Target, a carboxymuconolactone decarboxylase family protein from an Acidobacteriota bacterium: MVPILYRTLGHSPAALSAYLALNEKLLSATIGLALREKIALAISQTNGCGYCISAHSMLARMSGVDDKGVEDARAGRSSDMREAAALALAVMLVTDRGWVSDEHLAGARTAGLSDAELVEIVAIVATLTFSNYTNHLAHTEIDFPRAPYLPGE

Starting design, a 67-residue minibinder: DDSDSDDDDEVIKLLEQFLESVERDAGDDNPELLLVGRHIVRQVLRALKRGGNREAIREFIEFFMDA

Computed backbone of the complex, before any changes:
């Protein structure tokens, strides 16, 4: 009934409430639900969180992302240039501990990402890191339909 | 439009059933389960409002209802 991530966070009512508040506010983000879920997939793949990959594959489909779109987002790719820039930035924030070169940031702006969307990407990275790390720490069992391996995994 | 409204009504009824299930499972010991349940409902309602995939939405709700 209740996914194990939420039960794990529930050991601390403060942590659970903070996590839920972050997710609630981001539902209304300017970046939109579909791209938010694609970013979540890219981050979770980068961090190696099978739980979050599986959960966000289901959420992405709810937002209208098809199977190819899910597969591409997990690989950090999109056929849409603006989305590709958002995914690249999100992955770089994760891999480079928040450091992004001036060149990459300018490229993201040229691709059409507004200042609001850039800040929202940082917020999404933080929120997914929260869940990715919780699942890693607790060795949570995946209680969503398991996402398949990507080609070449 | 009338078909879309009927589909939305069906999803809302499923969400009401889901919340009732969460309330029973929460009991007096786990008020946090209500917070989680309401969050899941808001995710579904946001997807509906944005024209999300209704088949995927139904599958999502049914997954949590243990049907």
């Amino acid at each position: 009934m209740v996914p194990i991530l939420y039960r794990t966070l529930g050991h601390s009512p403060a942590a659970l409430s903070a996590y839920l508040a972050l997710n609630e506010k981001l539902l209304s983000a300017t970046i939109g639900l579909a791209l938010r879920e694609k970013i979540a997939l890219a981050i979770s793949q980068t961090n190696g969180c099978g739980y979050c990959i599986s959960a966000h594959s289901m959420l992405a489909r709810m937002s209208g992302v098809d199977d190819k779109g899910v597969e591409d987002a997990r690989a950090g790719r999109s056929s849409d240039m603006r989305e590709a820039a958002a995914l690249a930035l999100a992955v770089m924030l994760v891999t480079d501990r928040g450091w992004v070169s001036d060149e990459h940031l300018a490229g993201a702006r040229t691709a059409g990402l507004s200042d609001a969307e850039l800040v929202e990407i940082v917020a999404i990275v933080a929120t997914l890191t929260f869940s990715n790390y919780t699942n890693h720490l607790a060795h949570t069992e995946i209680d969503f339909p398991r996402a398949p391996y990507l080609p070449g995994e | 439009d009338d078909s879309d409204s009927d589909d939305d009504d069906e999803v809302i009824k499923l969400l009401e059933q889901f919340l009732e299930s969460v309330e029973r499972d929460a009991g007096d010991d786990n008020p946090e389960l209500l917070l989680v349940g309401r969050h899941i409902v808001r995710q579904v309602l946001r997807a509906l409002k944005r024209g999300g995939n209704r088949e995927a939405i139904r599958e999502f709700i049914e997954f949590f209802m243990d049907a």

The site on the target combined a helical surface around Tyr6, Leu16, Leu20, Glu24 and Leu27, a patch formed by Met58, Leu59 and Met62, and loop residues including Val2, Pro3 and Phe144. The binder's second helix lay along the first of these, and its third helix covered the patch and reached Phe144. All structures and binding outcomes here were computed, and none was measured.

## Trial 1: Leu33 to Asp

As far as binding the target goes, Leu33 to Asp was predicted to be beneficial. Early in the binder's second helix, the leucine had rested against target Val2. Aspartate kept that contact and added a salt bridge to target Arg7, a charge pairing that probably explained the gain. This design became the incumbent, the best so far.

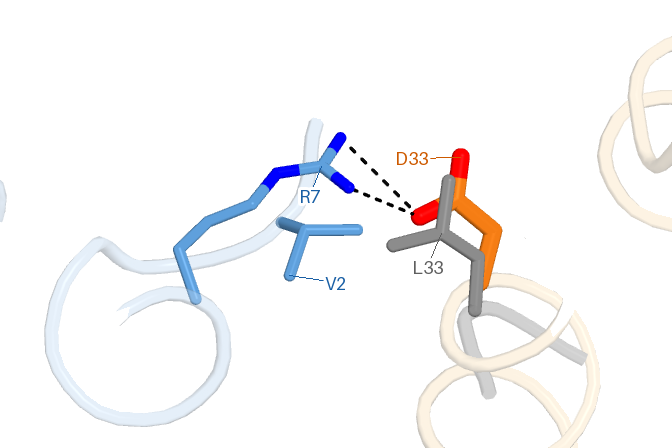
Binder Leu33 to Asp beside target Val2 and Arg7, with the old side chain gray, the new one orange and target residues blue. Only one of the repeated predictions is pictured each time, with dashes for its possible hydrogen bonds; only those that persist from model to model count as bonds in the text.

## Trial 2: Leu35 to Phe

For binding to the target, Leu35 to Phe was predicted to be detrimental. Both side chains lay against target Leu20 from the second helix. The rigid ring found no new partner and may have fitted less well, though the contacts did not show why. Leucine stayed.

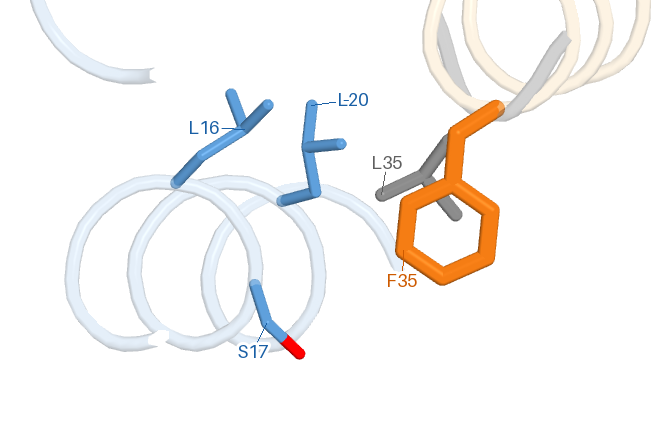
Binder Leu35 to Phe near target Leu16, Ser17 and Leu20.

## Trial 3: Gly52 to Phe, Phe60 to Leu, Phe63 to Met

Taken together, Gly52 to Phe, Phe60 to Leu and Phe63 to Met appeared to disfavor predicted binding strongly. The binder's loop glycine had grazed target Met62 and Ser63. From the third helix, Phe60 had covered target Met58, Leu59 and Met62, and Phe63 a surface including Met58, Phe144 and Pro145. The variant could not be placed reliably, so its contacts were unknown. Crowding at the loop or loss of aromatic packing might have been responsible. All three changes were dropped.

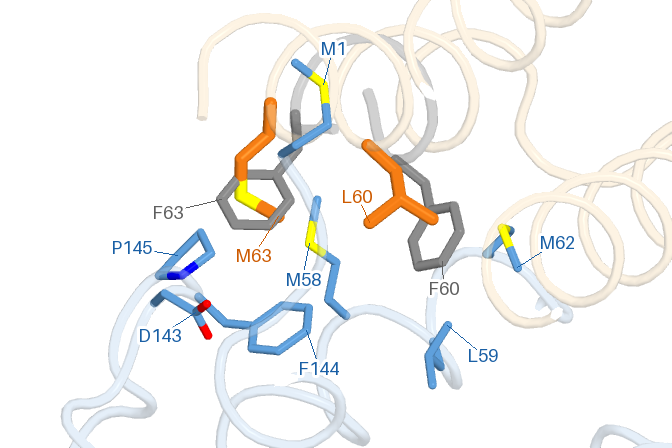
Binder Phe63 to Met and Phe60 to Leu, with target Met58, Leu59, Met62 and Phe144 among the residues drawn.

## Trial 4: His39 to Phe, Phe63 to Met, Phe64 to Met

As far as binding goes, His39 to Phe, Phe63 to Met and Phe64 to Met were together predicted to be beneficial. In the second helix, Phe39 kept the histidine's contacts with target Leu20, Asn23 and Glu24 and also reached Tyr6, plausibly suiting this partly nonpolar surface.

Both methionines touched less than the rings they replaced: binder Met63 left target Met1 and Asp143, while Met64 left target Phe144 but kept Pro3 and a backbone hydrogen bond to Met1. No change could be credited alone, but Met63 was evidently not enough by itself to explain trial 3. All three entered the incumbent.

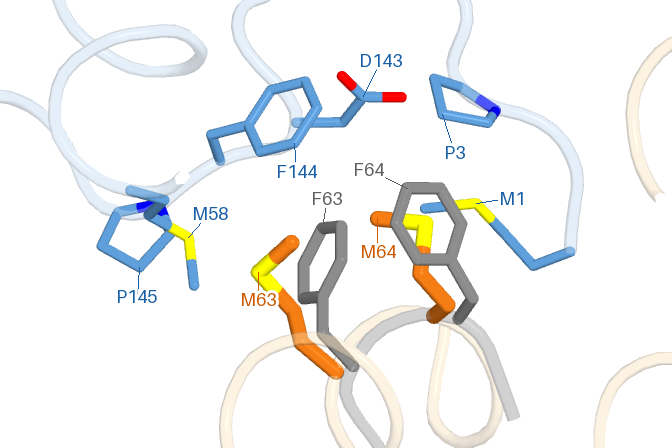
Binder Phe63 to Met and Phe64 to Met, with target Met1, Pro3, Met58, Asp143, Phe144 and Pro145.

## Trial 5: Glu32 to Gly, Val36 to Thr, Ala47 to Met

For binding to the target, the combination of Glu32 to Gly, Val36 to Thr and Ala47 to Met was predicted to be beneficial. All lay in the second helix. Gly32 and Thr36 drew back from target Leu16, with the threonine still against Val2 and Tyr6. Met47 retained the alanine's contact with target Met62 and extended to Leu59, perhaps filling that hydrophobic patch better. Binder Asn30 also met target Arg7. The contributions could not be separated, and all three changes were carried forward.

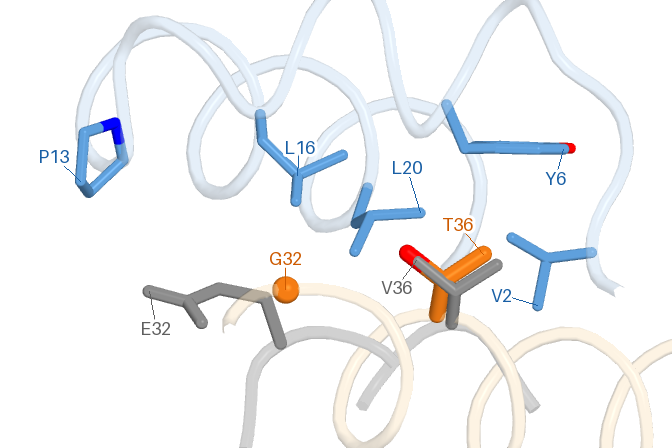
Binder Val36 to Thr and Glu32 to Gly, with target Val2, Tyr6, Pro13, Leu16 and Leu20.

## Trial 6: Arg50 to Asn

Taken on its own, Arg50 to Asn appeared neutral for predicted binding. Late in the second helix, the arginine had only brushed target Leu27 and Leu33, and asparagine brushed just Leu33. There was probably little to lose at this edge. The incumbent stood.

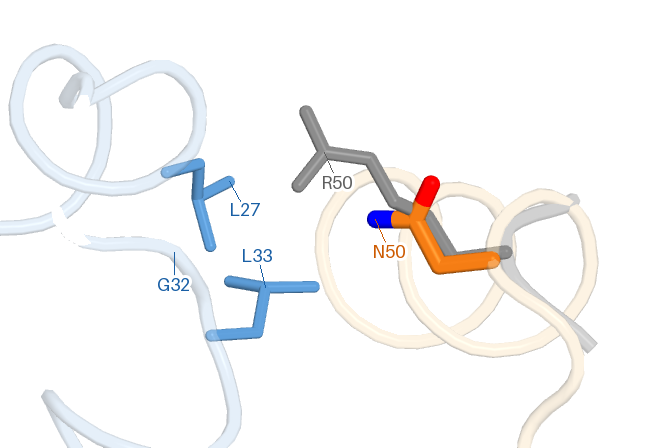
Binder Arg50 to Asn near target Leu27, Gly32 and Leu33.

## Trial 7: Arg46 to Ala

As far as binding goes, Arg46 to Ala was predicted to be neutral. From the second helix, the arginine had hydrogen-bonded to target Ser28 and the backbone of Leu27; alanine merely grazed target Leu33. Those bonds may have been worth little because water could satisfy the same groups. Arginine was retained.

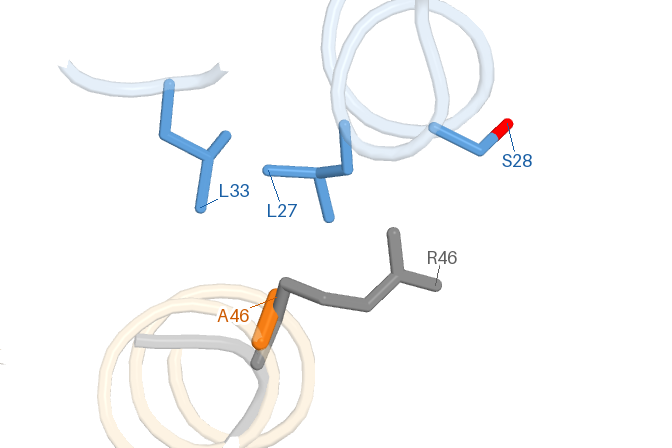
Binder Arg46 to Ala near target Leu27, Ser28 and Leu33.

## Trial 8: Ile40 to Leu, Arg50 to Asn, Asp66 to Ala

For binding to the target, Ile40 to Leu, Arg50 to Asn and Asp66 to Ala were jointly predicted to be neutral. Leu40, midway along the second helix, kept the isoleucine's contact with target Val2 and added Tyr6, suggesting that a similarly sized hydrophobe could serve. Asn50 again skimmed target Leu33, and position 66 in the third helix had no lasting partner either way. None was adopted.

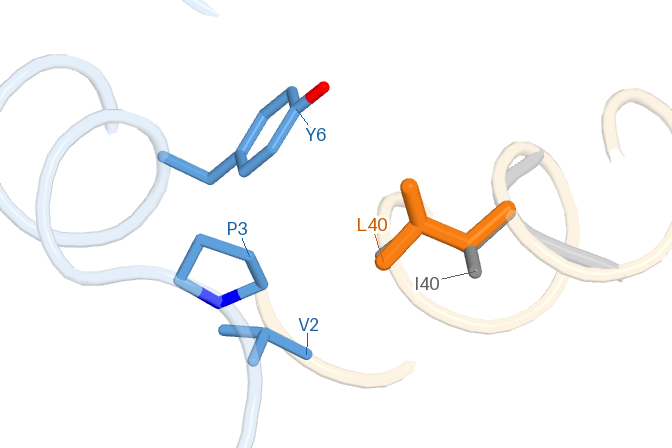
Binder Ile40 to Leu with target Val2, Pro3 and Tyr6.

## Trial 9: Gly37 to Leu

Taken on its own, Gly37 to Leu appeared to disfavor predicted binding. This second-helix glycine had scarcely reached target Val2, whereas leucine pressed against it. Neighboring contacts rearranged: binder Ile40 moved from target Val2 to Pro3, Phe60 lost target Phe144, and Phe39 gained target Leu27. The added bulk may have nudged the helix out of its preferred seat. Glycine stayed.

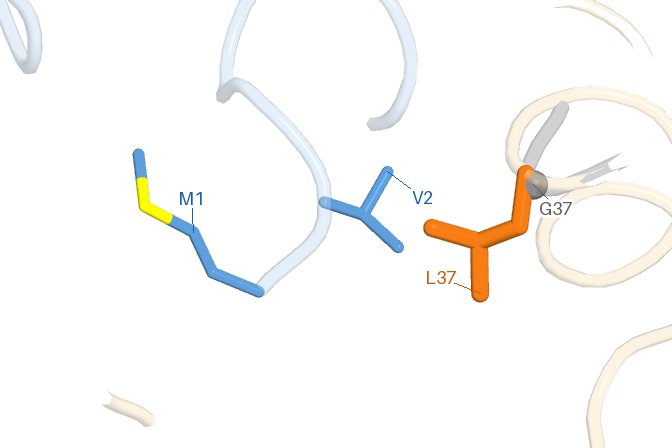
Binder Gly37 to Leu beside target Met1 and Val2.

## Trial 10: Gln43 to Leu

As far as binding goes, Gln43 to Leu was predicted to be neutral. The second-helix glutamine had lain against target Leu27, while leucine made only glancing contact with Leu27 and Leu59. A more hydrophobic side chain apparently offered little without close packing. The incumbent was unchanged.

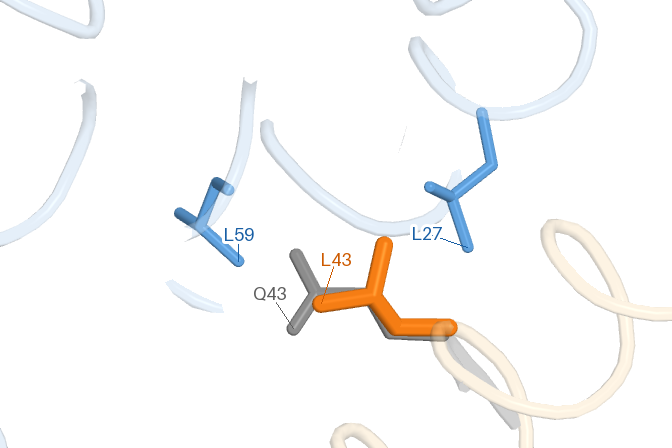
Binder Gln43 to Leu with target Leu27 and Leu59.

## Trial 11: Phe39 to Tyr, Ile40 to Val, Met63 to Thr

For binding to the target, the set of Phe39 to Tyr, Ile40 to Val and Met63 to Thr was predicted to be detrimental. Tyr39 still met target Leu20, Asn23 and Glu24, and Thr63 still met Met58 and Phe144, but the shorter Val40 lost hold of target Val2. That gap was one possible cause; another was bringing hydroxyl groups onto largely nonpolar surfaces. The set was discarded.

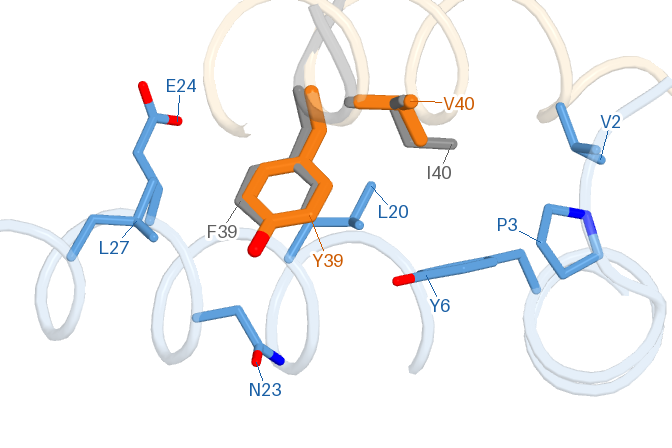
Binder Phe39 to Tyr and Ile40 to Val, with target Val2, Leu20, Asn23 and Glu24 among the residues drawn.

## Trial 12: Gly32 to Lys, Ile40 to Ala, Arg46 to Glu

Taken together, Gly32 to Lys, Ile40 to Ala and Arg46 to Glu appeared to disfavor predicted binding. Lys32 reached target Leu16 and hydrogen-bonded to the backbone of target Gly10. Ala40 fell short of target Val2, and Glu46 traded the arginine's hydrogen bonds for contact with target Leu27 and Leu33. Binder Asp33 also lost its salt bridge to target Arg7. Given trials 1 and 7, the losses at Arg7 and Val2 seemed likelier causes than the missing arginine bonds. The incumbent held.

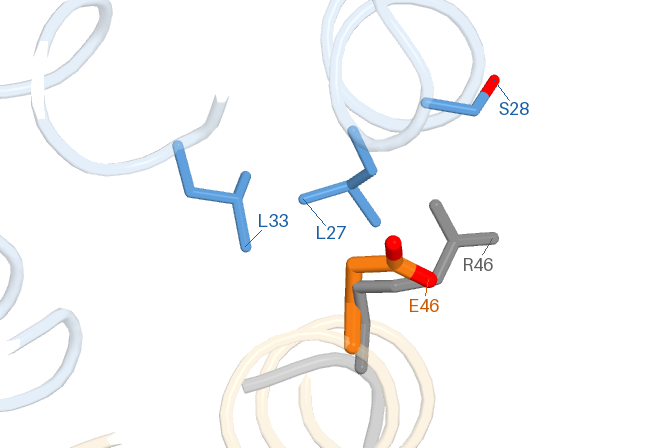
Binder Arg46 to Glu near target Leu27, Ser28 and Leu33.

## Trial 13: Thr36 to Ser, Phe39 to Met, Met65 to Tyr

As far as binding goes, Thr36 to Ser, Phe39 to Met and Met65 to Tyr were together predicted to be detrimental. Ser36 kept target Val2 and Tyr6, and Met39 kept the ring's partners while adding target Leu27. In the third helix, Tyr65 gave up a faint contact with target Met1. These contacts did not explain the decline, although losing a flat ring and a methyl group could have loosened the fit. None was kept.

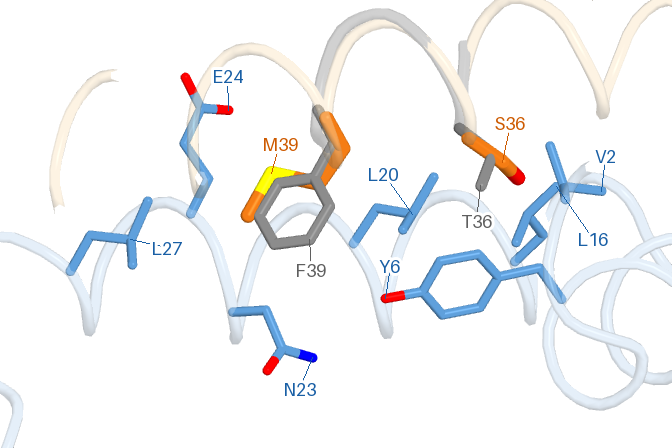
Binder Phe39 to Met and Thr36 to Ser, with target Val2, Tyr6, Leu20 and Leu27 among the residues drawn.

## Trial 14: Phe39 to Ile, Val44 to Ile, Asn53 to Asp

For binding to the target, Phe39 to Ile, Val44 to Ile and Asn53 to Asp were jointly predicted to be detrimental. Ile39 held target Leu20 but no longer reached Asn23 or Glu24. Second-helix Ile44, like valine, only brushed target Met62, and Asp53 in the loop preserved the packing and backbone hydrogen bond with that residue. Reduced coverage at position 39 was the most visible explanation, though it was not isolated. The incumbent remained.

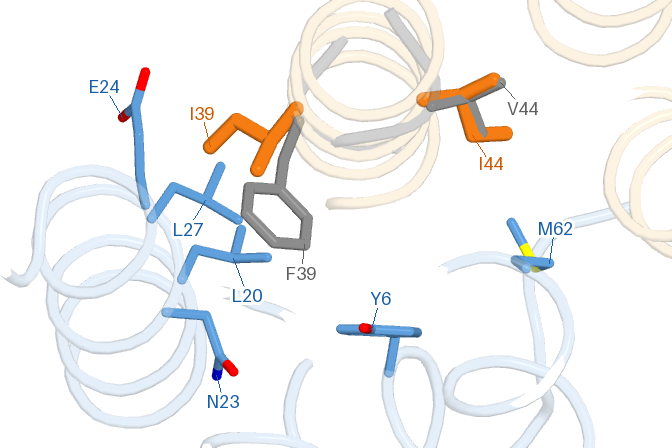
Binder Phe39 to Ile and Val44 to Ile, with target Tyr6, Leu20, Asn23, Glu24, Leu27 and Met62.

## Trial 15: Gly27 to Ser

Taken on its own, Gly27 to Ser appeared neutral for predicted binding. Neither residue engaged the target from this loop ahead of the second helix. Binder Asn30 stopped packing against target Arg7, suggesting that this contact mattered little. Glycine was retained.

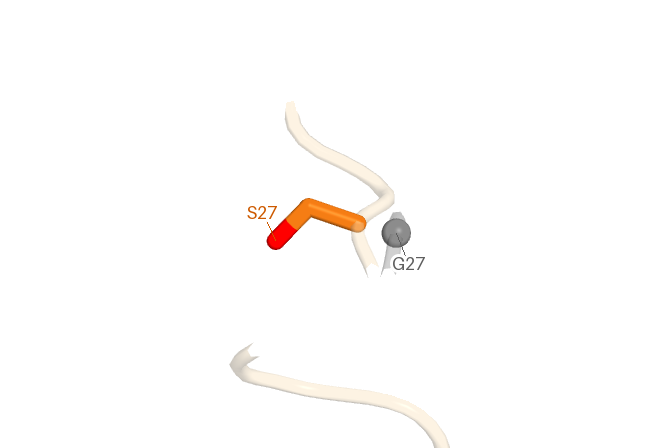
Binder Gly27 to Ser, with no target residue near enough to be drawn.

## Trial 16: Ile40 to Val, Met47 to Leu, Glu59 to Phe

As far as binding goes, the combination of Ile40 to Val, Met47 to Leu and Glu59 to Phe was predicted to be detrimental. Val40 again missed target Val2. Leu47 kept target Met62 but exchanged Leu59 for Leu33 and Ser63. In the third helix, Phe59 settled against target Met58, which the glutamate had only grazed, and Pro145. Any benefit from the ring was apparently outweighed by poorer packing at position 40, 47 or both. The changes were dropped.

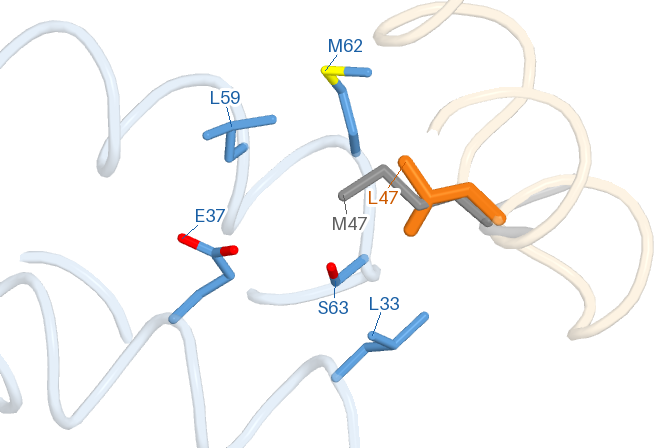
Binder Met47 to Leu with target Leu33, Glu37, Leu59, Met62 and Ser63.

## Trial 17: Leu35 to Arg, Gln43 to Leu, Ala67 to Phe

For binding to the target, Leu35 to Arg, Gln43 to Leu and Ala67 to Phe were together predicted to be neutral. Arg35 stayed against target Leu20 and added a hydrogen bond to Ser17 and a salt bridge to Glu24. Leu43 lay on target Leu27, and the terminal Phe67 spread over target Met1, Pro3 and Asp143, where alanine had just brushed Met1. Binder Arg46 lost its bond to target Ser28. The added contacts brought no net gain, perhaps because they were solvent-exposed or mobile. The incumbent stood.

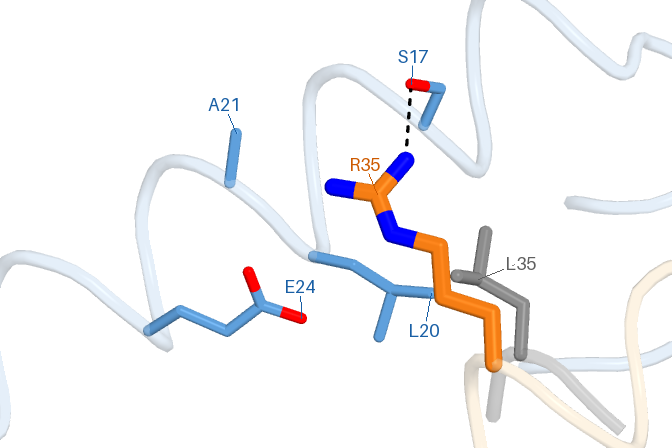
Binder Leu35 to Arg with target Ser17, Leu20, Ala21 and Glu24.

## Trial 18: Gly37 to Asn, Ile40 to Asp, Phe60 to Tyr

Taken together, Gly37 to Asn, Ile40 to Asp and Phe60 to Tyr appeared to disfavor predicted binding strongly. Asn37 skimmed target Met1 and Val2, Asp40 lost Val2, and Tyr60 kept target Met58 and Met62 but lost Phe144. Each made a nonpolar part of the interface more polar, which was plausibly costly, though the blame could not be divided. None was adopted.

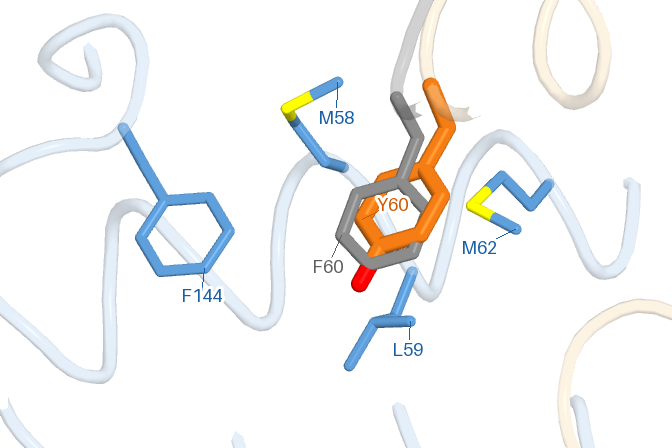
Binder Phe60 to Tyr with target Met58, Leu59, Met62 and Phe144.

## Final design

The best design overall came from trial 5 and was predicted to bind far better than the start, with a confidently modelled interface. It carried Glu32 to Gly, Leu33 to Asp, Val36 to Thr, His39 to Phe, Ala47 to Met, Phe63 to Met and Phe64 to Met.

Final sequence: DDSDSDDDDEVIKLLEQFLESVERDAGDDNPGDLLTGRFIVRQVLRMLKRGGNREAIREFIEMMMDA

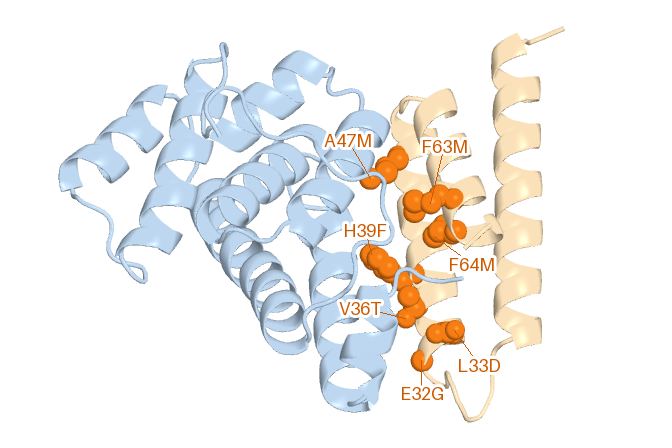
The whole final complex, with the target pale blue, the binder pale orange and side chains that differ from the start as orange spheres.

## What this target wants

The predictions favored a largely hydrophobic face with an acidic residue at binder position 33 to pair with target Arg7, the only improvement traced to a single change. Along the second helix, they favored Phe39 over target Leu20, Asn23 and Glu24, isoleucine or leucine at 40 to reach target Val2, and Met47 against target Leu59 and Met62. In the third helix, Phe60 covered target Met58, Met62 and Phe144, with methionines at 63 and 64 accommodated against Phe144 and Pro3, respectively. Binder Asn53 supplied a backbone hydrogen bond to target Met62. These preferences were less certain, resting on combined changes or retained contacts.

The predictions argued against bulk at binder position 37 and phenylalanine at 35. Every design that shortened position 40, replaced Phe60 or replaced Phe39 also fared worse, always with other changes present. Binder positions 27, 43, 46 and 50 tolerated the single changes tried, and extra contacts at the rim did not reliably improve predicted binding.